Designing a minibinder for shikimate kinase

This site on shikimate kinase from Bacillaceae poses a problem of mixed chemistry. Hydrophobic side chains lie among acidic and basic ones, so a binder has to cover greasy surface while accommodating charged groups that are costly to pull away from water. The binder here is a helical miniprotein of 77 residues. Every structure and every effect on binding described below comes from computation, not from experiment.

Target sequence: MKSICLIGFMGSGKTTIGKELAKALQVRYFDTDLEIERWKERKIPLIFEIEGENAFRTYEKEMLQRMPNENAVIATGGGIVENSDNRATLRNCFFVIHLNPTFEDIEDRLRNDETRPLWNQDRDAKLKLFHYRKNLYVECADIVIDIHKQTVAQTVENILHSIKSLRFGDNN

Starting binder: MSESEELTPEDRRLFREMSELEEEFEEEAERRGEVDEEFLRRFYEAMVERFAGRVKSLVVLFWLYYFYFRFVEELKQ

Folding the sequences together gives this model.
Amino acid sequence: MKSICLIGFMGSGKTTIGKELAKALQVRYFDTDLEIERWKERKIPLIFEIEGENAFRTYEKEMLQRMPNENAVIATGGGIVENSDNRATLRNCFFVIHLNPTFEDIEDRLRNDETRPLWNQDRDAKLKLFHYRKNLYVECADIVIDIHKQTVAQTVENILHSIKSLRFGDNN
Amino acid sequence: MSESEELTPEDRRLFREMSELEEEFEEEAERRGEVDEEFLRRFYEAMVERFAGRVKSLVVLFWLYYFYFRFVEELKQ
């Protein structure tokens, strides 16, 4: 079975859904960010502080290339799609599932306390970034799974149904 | 290149502080053996208190929230 990569904006549940999906398929689970931290023996925020974002993006590209192309579920960072080489690797080497929240879903997760000053940035700029990244996710994805008002279990079931249809040559 | 900007020295300090906060809460979680909703709420409140008013870049804001979601999911395993 071709390995599955989960892509999507932060807060889309890639880790939780990815682990449950890997369990259901009886395959290994990987997280590219966690693998980078293990490889470099340093948490990503410290990589950013000491080496900068460009170093992290280099490690991210290398880690994606090291992921198994078969029999795994791989969760990726929300920004992995920014690099065109990564988009090509995703399209060529993996079955890519875009976990698709609404912008409202992201806002709710980032504003679940009414006194959330961190989220107090320009809403138009946030919306532009969301749509920009969404276009990149759509470019890479083999399927899109809407997660709005879905439980983890419902989302995993929808993924399994879609995969089963492709295995038997059905549409979708 | 990344989302069209270099990290400022203040941005780098924010990421260092995020790592320190994660380490502090990870050590407490290990001592407890499991985490509950109150623990997770304290972590988010500590994050807000530490970073509110200091984040000037949308890219840095999204990185901080990304680290938050990852850390919370890691703690729940």

Each variant makes one mutation in the incumbent, meaning the best design so far, and is compared with it.

1. Binder Ala52 sits in a loop and just grazes target Pro117 and Leu118. What does A52E do? Result: Predicted affinity rises, and this variant becomes the incumbent. Glu52 touches the same residues just as lightly, so its own contacts do not explain the gain. Elsewhere, binder Glu3 loses both a close approach to the like-charged target Glu82 and a salt bridge with target Arg133.

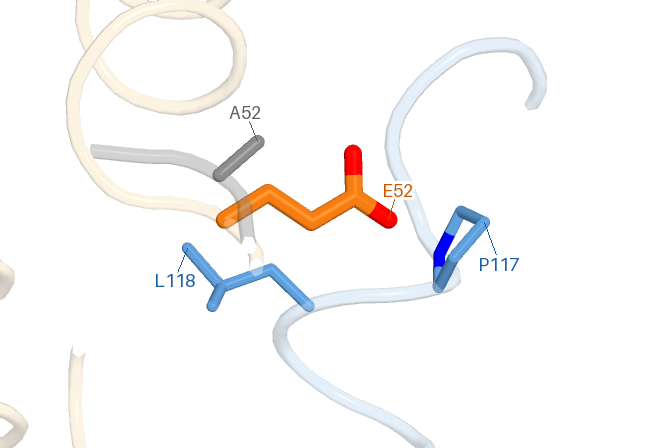
A52E beside target Pro117 and Leu118, with the old side chain in gray, the new one in orange and target residues in blue. These views use one predicted model apiece and draw its polar contacts as dashes; some don't hold up in repeat predictions, and the text doesn't count them.

2. Binder Leu64, in helix 3, has no steady contact with the target. How does L64I fare? Result: Predicted affinity falls sharply, and the variant cannot be placed on the target with confidence. Isoleucine branches next to the backbone and suits a helix less well than leucine, so it may disturb the binder's own packing.

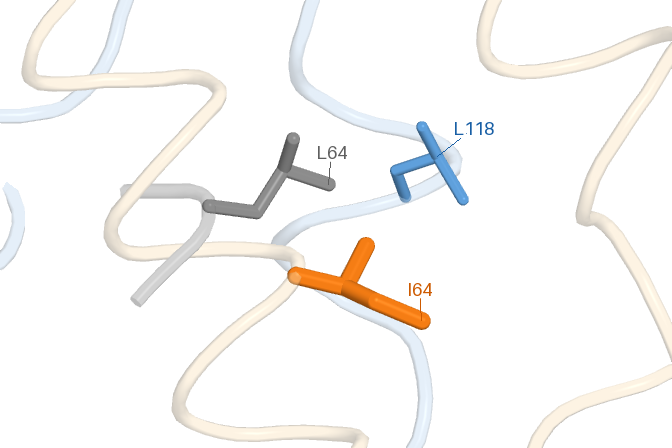
L64I, shown with target Leu118.

3. In the binder's opening loop, Glu5 brushes target Glu53. What follows when E5R reverses its charge? Result: Predicted binding is greatly reduced. No reliable bound arrangement emerges, although an arginine near a glutamate looks attractive on paper. The faint original contact does not account for so large a loss.

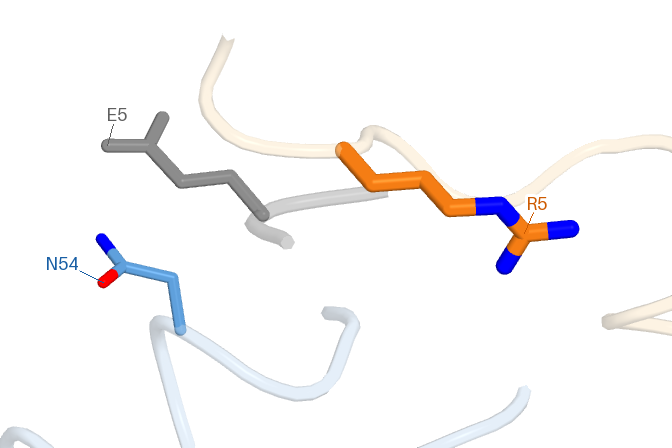
E5R overlaid on the earlier design's pose, with target Asn54.

4. Binder Leu7, in the same loop, rests against target Phe48. Does L7M make a difference? Result: Predicted binding is about unchanged, and the incumbent stays. Met7 keeps the Phe48 contact and also reaches target Glu53, while binder Tyr65 loses its hold on target Trp119. A flexible hydrophobic chain seems an adequate substitute for leucine here.

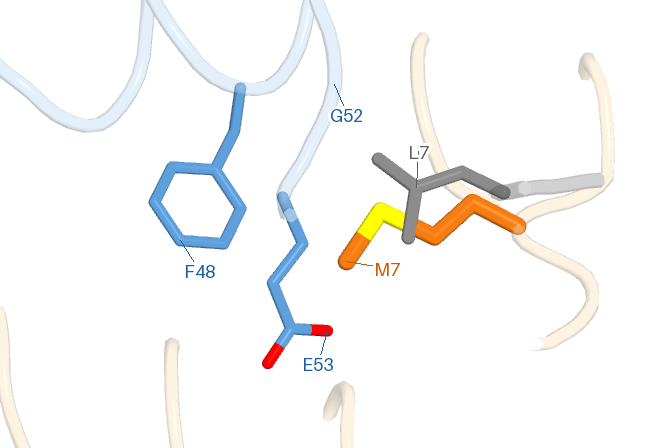
L7M with target Phe48, Gly52 and Glu53.

5. What if L7D replaces that leucine on target Phe48 with an acid? Result: Predicted affinity drops steeply, and the modelled complex becomes uncertain. Aspartate is poorly suited to covering an aromatic ring and would bring negative charge near target Glu49 and Glu53. Together with the methionine variant, this suggests that binder position 7 needs a nonpolar side chain.

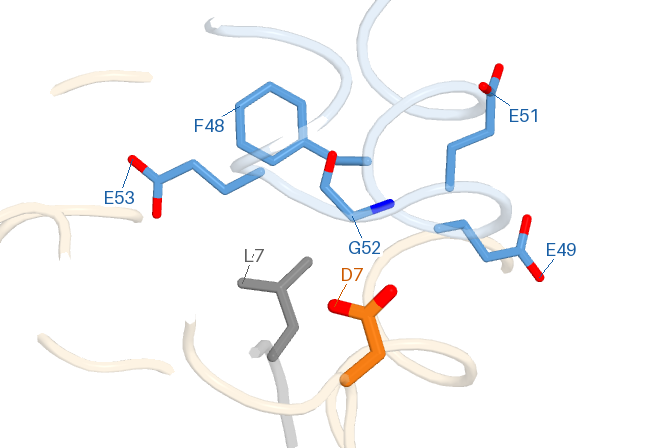
L7D overlaid on the earlier design's pose, near target Phe48, Glu49, Glu51 and Glu53.

6. Binder Trp63, in helix 3, lies against target Ile44, Phe48 and Phe56. What happens when W63G removes the side chain? Result: There is a large fall in predicted affinity, with no trustworthy placement of the binder. Glycine probably leaves this hydrophobic patch uncovered, and it may also loosen the helix.

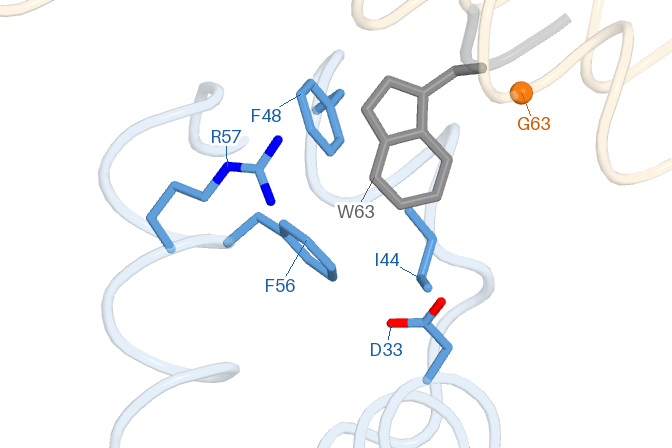
W63G overlaid on the earlier design's pose, with target residues including Ile44, Phe48 and Phe56.

7. How does W63M fare, offering methionine to the same target Ile44, Phe48 and Phe56? Result: Predicted binding is again greatly reduced, and no dependable complex appears. Methionine is hydrophobic and comfortable in a helix, so the missing property is probably the size and flat shape of the tryptophan ring.

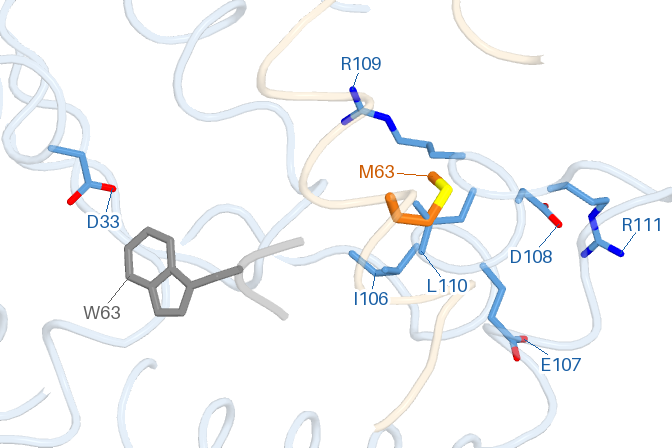
W63M overlaid on the earlier design's pose, with target Asp33 and the stretch from Ile106 to Arg111.

8. Binder Arg16, in helix 1, lies along target Glu49 and forms a salt bridge with it. What is the effect of R16V? Result: Predicted affinity holds about level, and the mutation is not kept. Val16 still touches Glu49 without the charge pairing, and binder Leu7 gains a backbone hydrogen bond to target Glu53. Either the salt bridge contributes little or the shifts elsewhere make up for it.

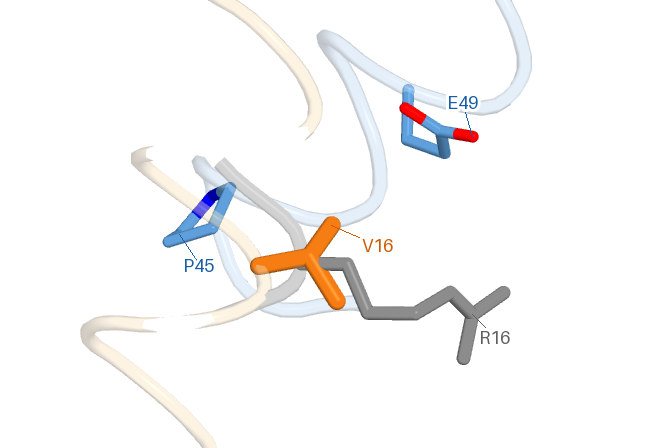
R16V beside target Pro45 and Glu49.

9. In helix 2, binder Val48 contacts target Thr115 and Leu118. What comes of trimming it with V48A? Result: Predicted binding is essentially unchanged, so the incumbent remains. Ala48 gives up those contacts and only skims target Arg116, which suggests that the valine's packing adds little in this design.

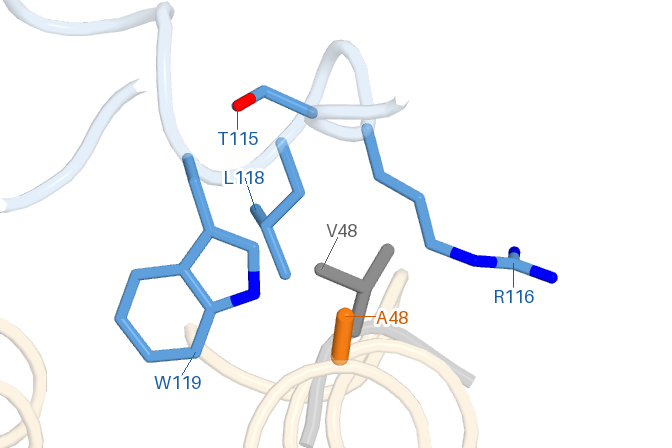
V48A with target Thr115, Arg116, Leu118 and Trp119.

10. Binder Ser19, in helix 1, sits against target Leu46. How does the design respond to S19G? Result: Predicted binding is improved, and the new incumbent carries both A52E and S19G. Gly19 makes only a glancing contact with target Pro45, and binder Glu22 moves near the like-charged target Glu37. Neither change explains the gain, though losing the side chain may let the helix settle more comfortably.

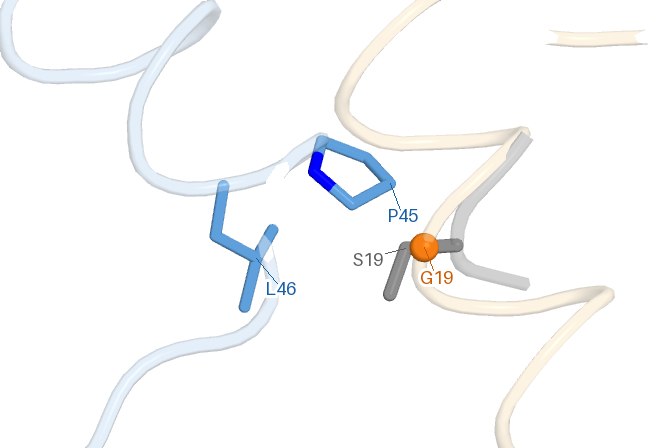
S19G next to target Pro45 and Leu46.

11. Binder Glu45, in helix 2, makes no consistent target contact. What does a large aromatic ring do there, in E45W? Result: Predicted affinity falls a long way, and the binder's position becomes uncertain. No lost contact of Glu45 explains this. The ring may crowd its neighbours or favor competing arrangements.

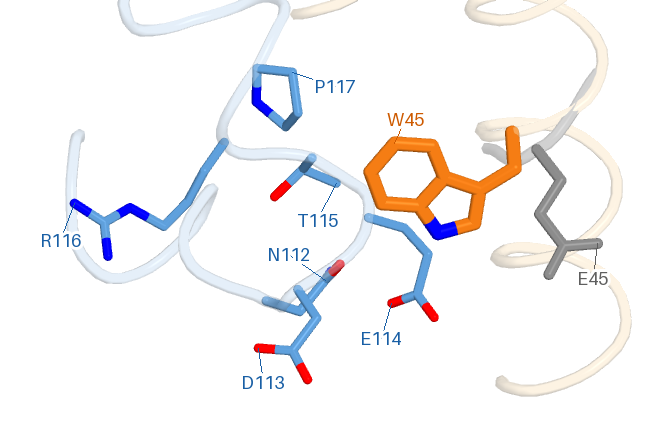
E45W overlaid on the earlier design's pose, with target residues Asn112 to Pro117.

12. Binder Tyr65, in helix 3, nestles among target Met10, Leu110, Leu118 and Trp119. What happens when Y65E puts an acid there? Result: Predicted affinity rises strongly, and Y65E joins the incumbent. Glu65 keeps the contacts with Met10, Leu110 and Trp119 and adds a salt bridge to target Lys126. Elsewhere, binder Tyr44 meets target Trp119, and binder Glu37 pairs with target Arg111. Glutamate probably suits this spot because its methylene groups lie on nonpolar surface while its charged tip reaches the lysine, and the wider adjustments may help too.

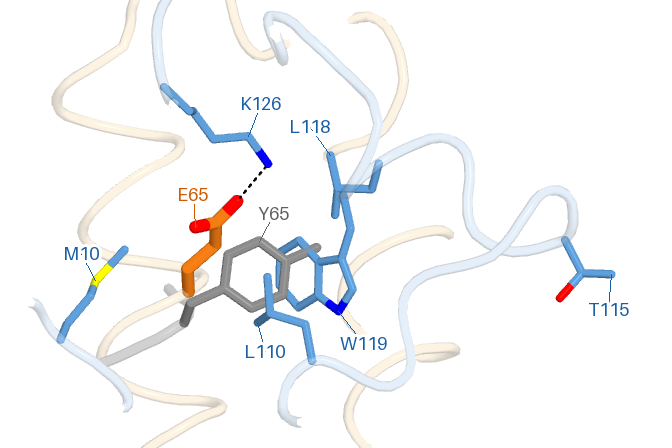
Y65E among target Met10, Leu110, Leu118, Trp119 and Lys126.

13. Also in helix 3, binder Phe62 presses on target Phe9, Met10 and Leu129. How does the larger ring of F62W compare? Result: Predicted binding is reduced. Trp62 touches target Ala125 and Leu129 but leaves Phe9 and Met10, and binder Leu7 comes away from target Phe48. The larger ring apparently cannot occupy the same niche and shifts the binder.

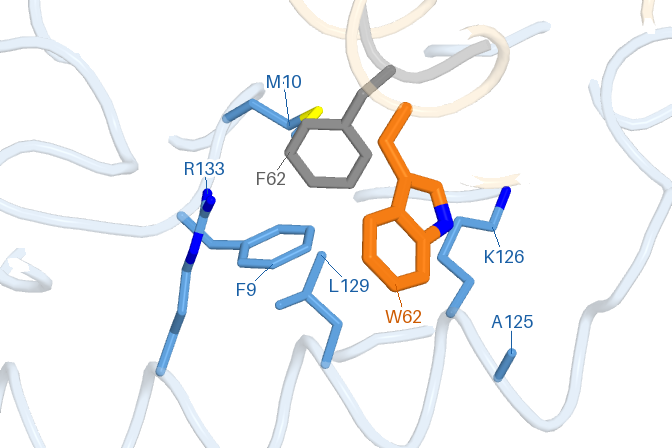
F62W with target Phe9, Met10, Ala125 and Leu129.

14. Binder Ser4, in the opening loop, lightly touches target Glu53. What does S4P change? Result: Predicted affinity stays much the same, and the incumbent is retained. Pro4 has no steady target contact, so this position seems peripheral enough to accept a stiffer backbone.

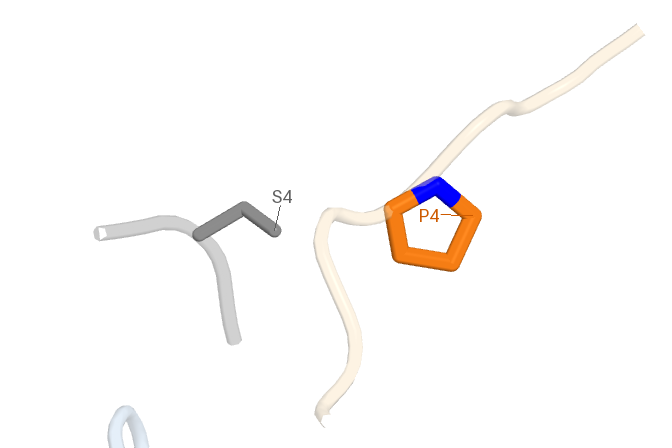
S4P with the old binder overlaid on the new pose and no target residue near enough to draw.

15. Binder Trp63 still covers target Ile44, Phe48 and Phe56. How does W63M fare now that S19G and Y65E are present? Result: Predicted binding is greatly reduced. This time the binder can be placed, with Met63 touching target Ile44, Pro45 and Phe48 but missing Phe56. The salt bridge from binder Glu37 to target Arg111 also disappears. As with the earlier mutations here, the likely lesson is that a smaller side chain cannot span the patch.

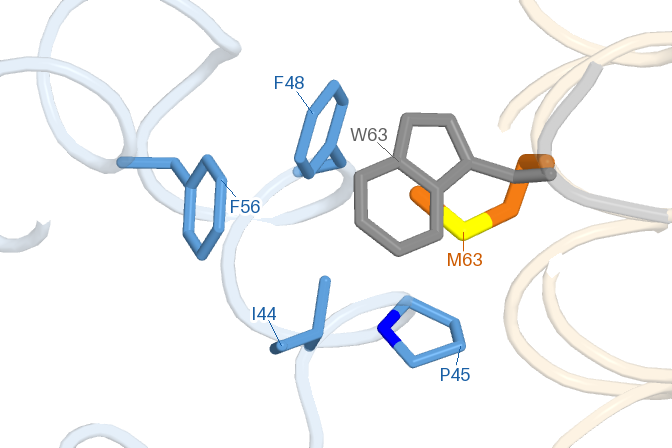
W63M with target Ile44, Pro45, Phe48 and Phe56.

16. Binder Glu26, in helix 1, forms a salt bridge with target Lys43. What is the effect of E26F? Result: Predicted affinity falls markedly. Phe26 hardly reaches the lysine, and binder Leu7 and Arg12 lose contacts along target Phe48, Glu49 and Ile50. The charge pair probably helps hold helix 1 in position, a job that an uncharged ring does poorly.

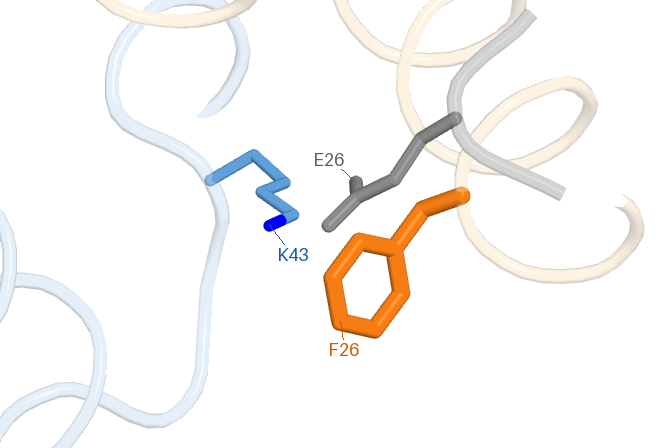
E26F beside target Lys43.

17. Binder Met18, in helix 1, has no persistent target contact in the incumbent. What does M18L bring? Result: Predicted affinity falls. Leu18 gains contact with target Pro45, but binder Arg16 loses its salt bridge to target Glu49, and binder Tyr44 loses its packing and hydrogen bond with target Leu118. Since R16V is tolerated in an earlier incumbent, the Tyr44 losses may matter more.

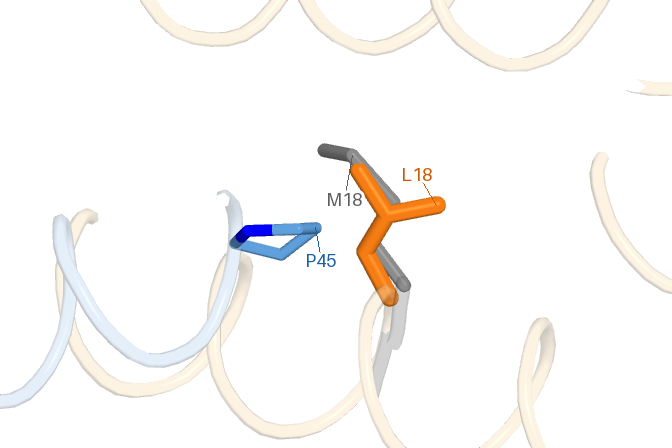
M18L next to target Pro45.

18. Binder Glu5 still makes only passing contact with target Glu53 from its loop. How does E5Y fare? Result: Predicted binding is about unchanged, and the mutation is not adopted. Tyr5 touches Glu53 just as faintly, while binder Glu52 settles against target Pro117. The negative charge at position 5 thus seems dispensable, and the loss with E5R probably reflects something particular to arginine.

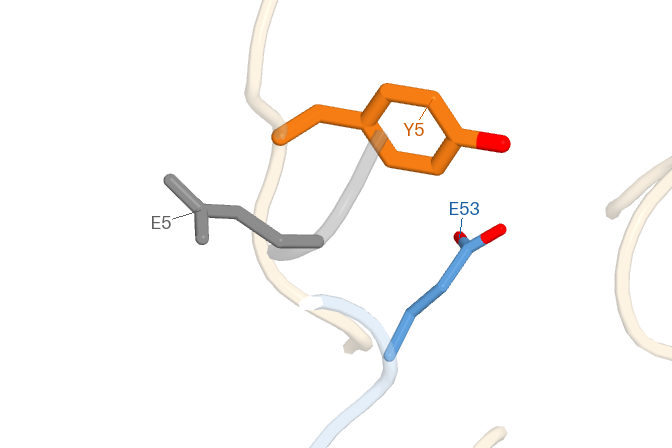
E5Y near target Glu53, with the old binder overlaid on the new pose.

The best design overall carries A52E, S19G and Y65E. Its predicted binding is greatly improved over the start, and its interface is modelled with confidence.

Final binder: MSESEELTPEDRRLFREMGELEEEFEEEAERRGEVDEEFLRRFYEAMVERFEGRVKSLVVLFWLEYFYFRFVEELKQ

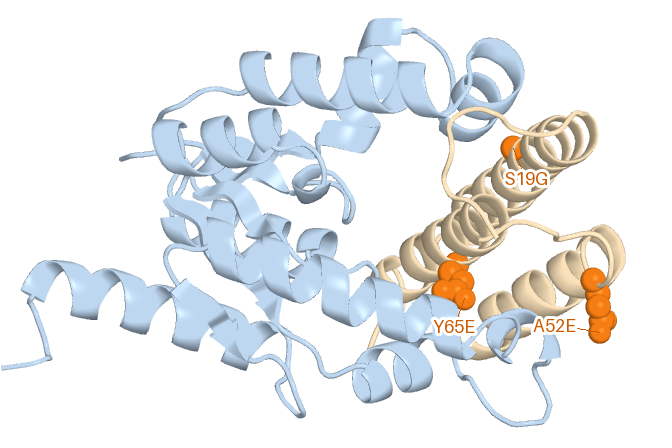
The whole final complex, with the target in pale blue, the binder in pale orange and the side chains that differ from the start as orange spheres.

The predictions favor a binder whose helix 3 matches the target in both shape and charge. That means tryptophan at binder position 63 across target Ile44, Phe48 and Phe56, and phenylalanine at 62 against target Phe9, Met10 and Leu129. At 65 they favor glutamate over tyrosine, apparently because it keeps much of the packing while pairing with target Lys126. Around this core they favor leucine or methionine at binder position 7 on target Phe48, and glutamate at 26 opposite target Lys43. Binder Gly19 and Glu52 are also preferred, for reasons the contacts leave unclear, while positions 4, 16 and 48 tolerate the mutations tried.

The predictions argue against shrinking binder Trp63, enlarging Phe62, putting an acid at position 7 or trading Glu26 for a hydrophobic ring. They also warn against assuming that a residue with little target contact is free to change, since L64I, E5R, E45W and M18L all reduce predicted binding.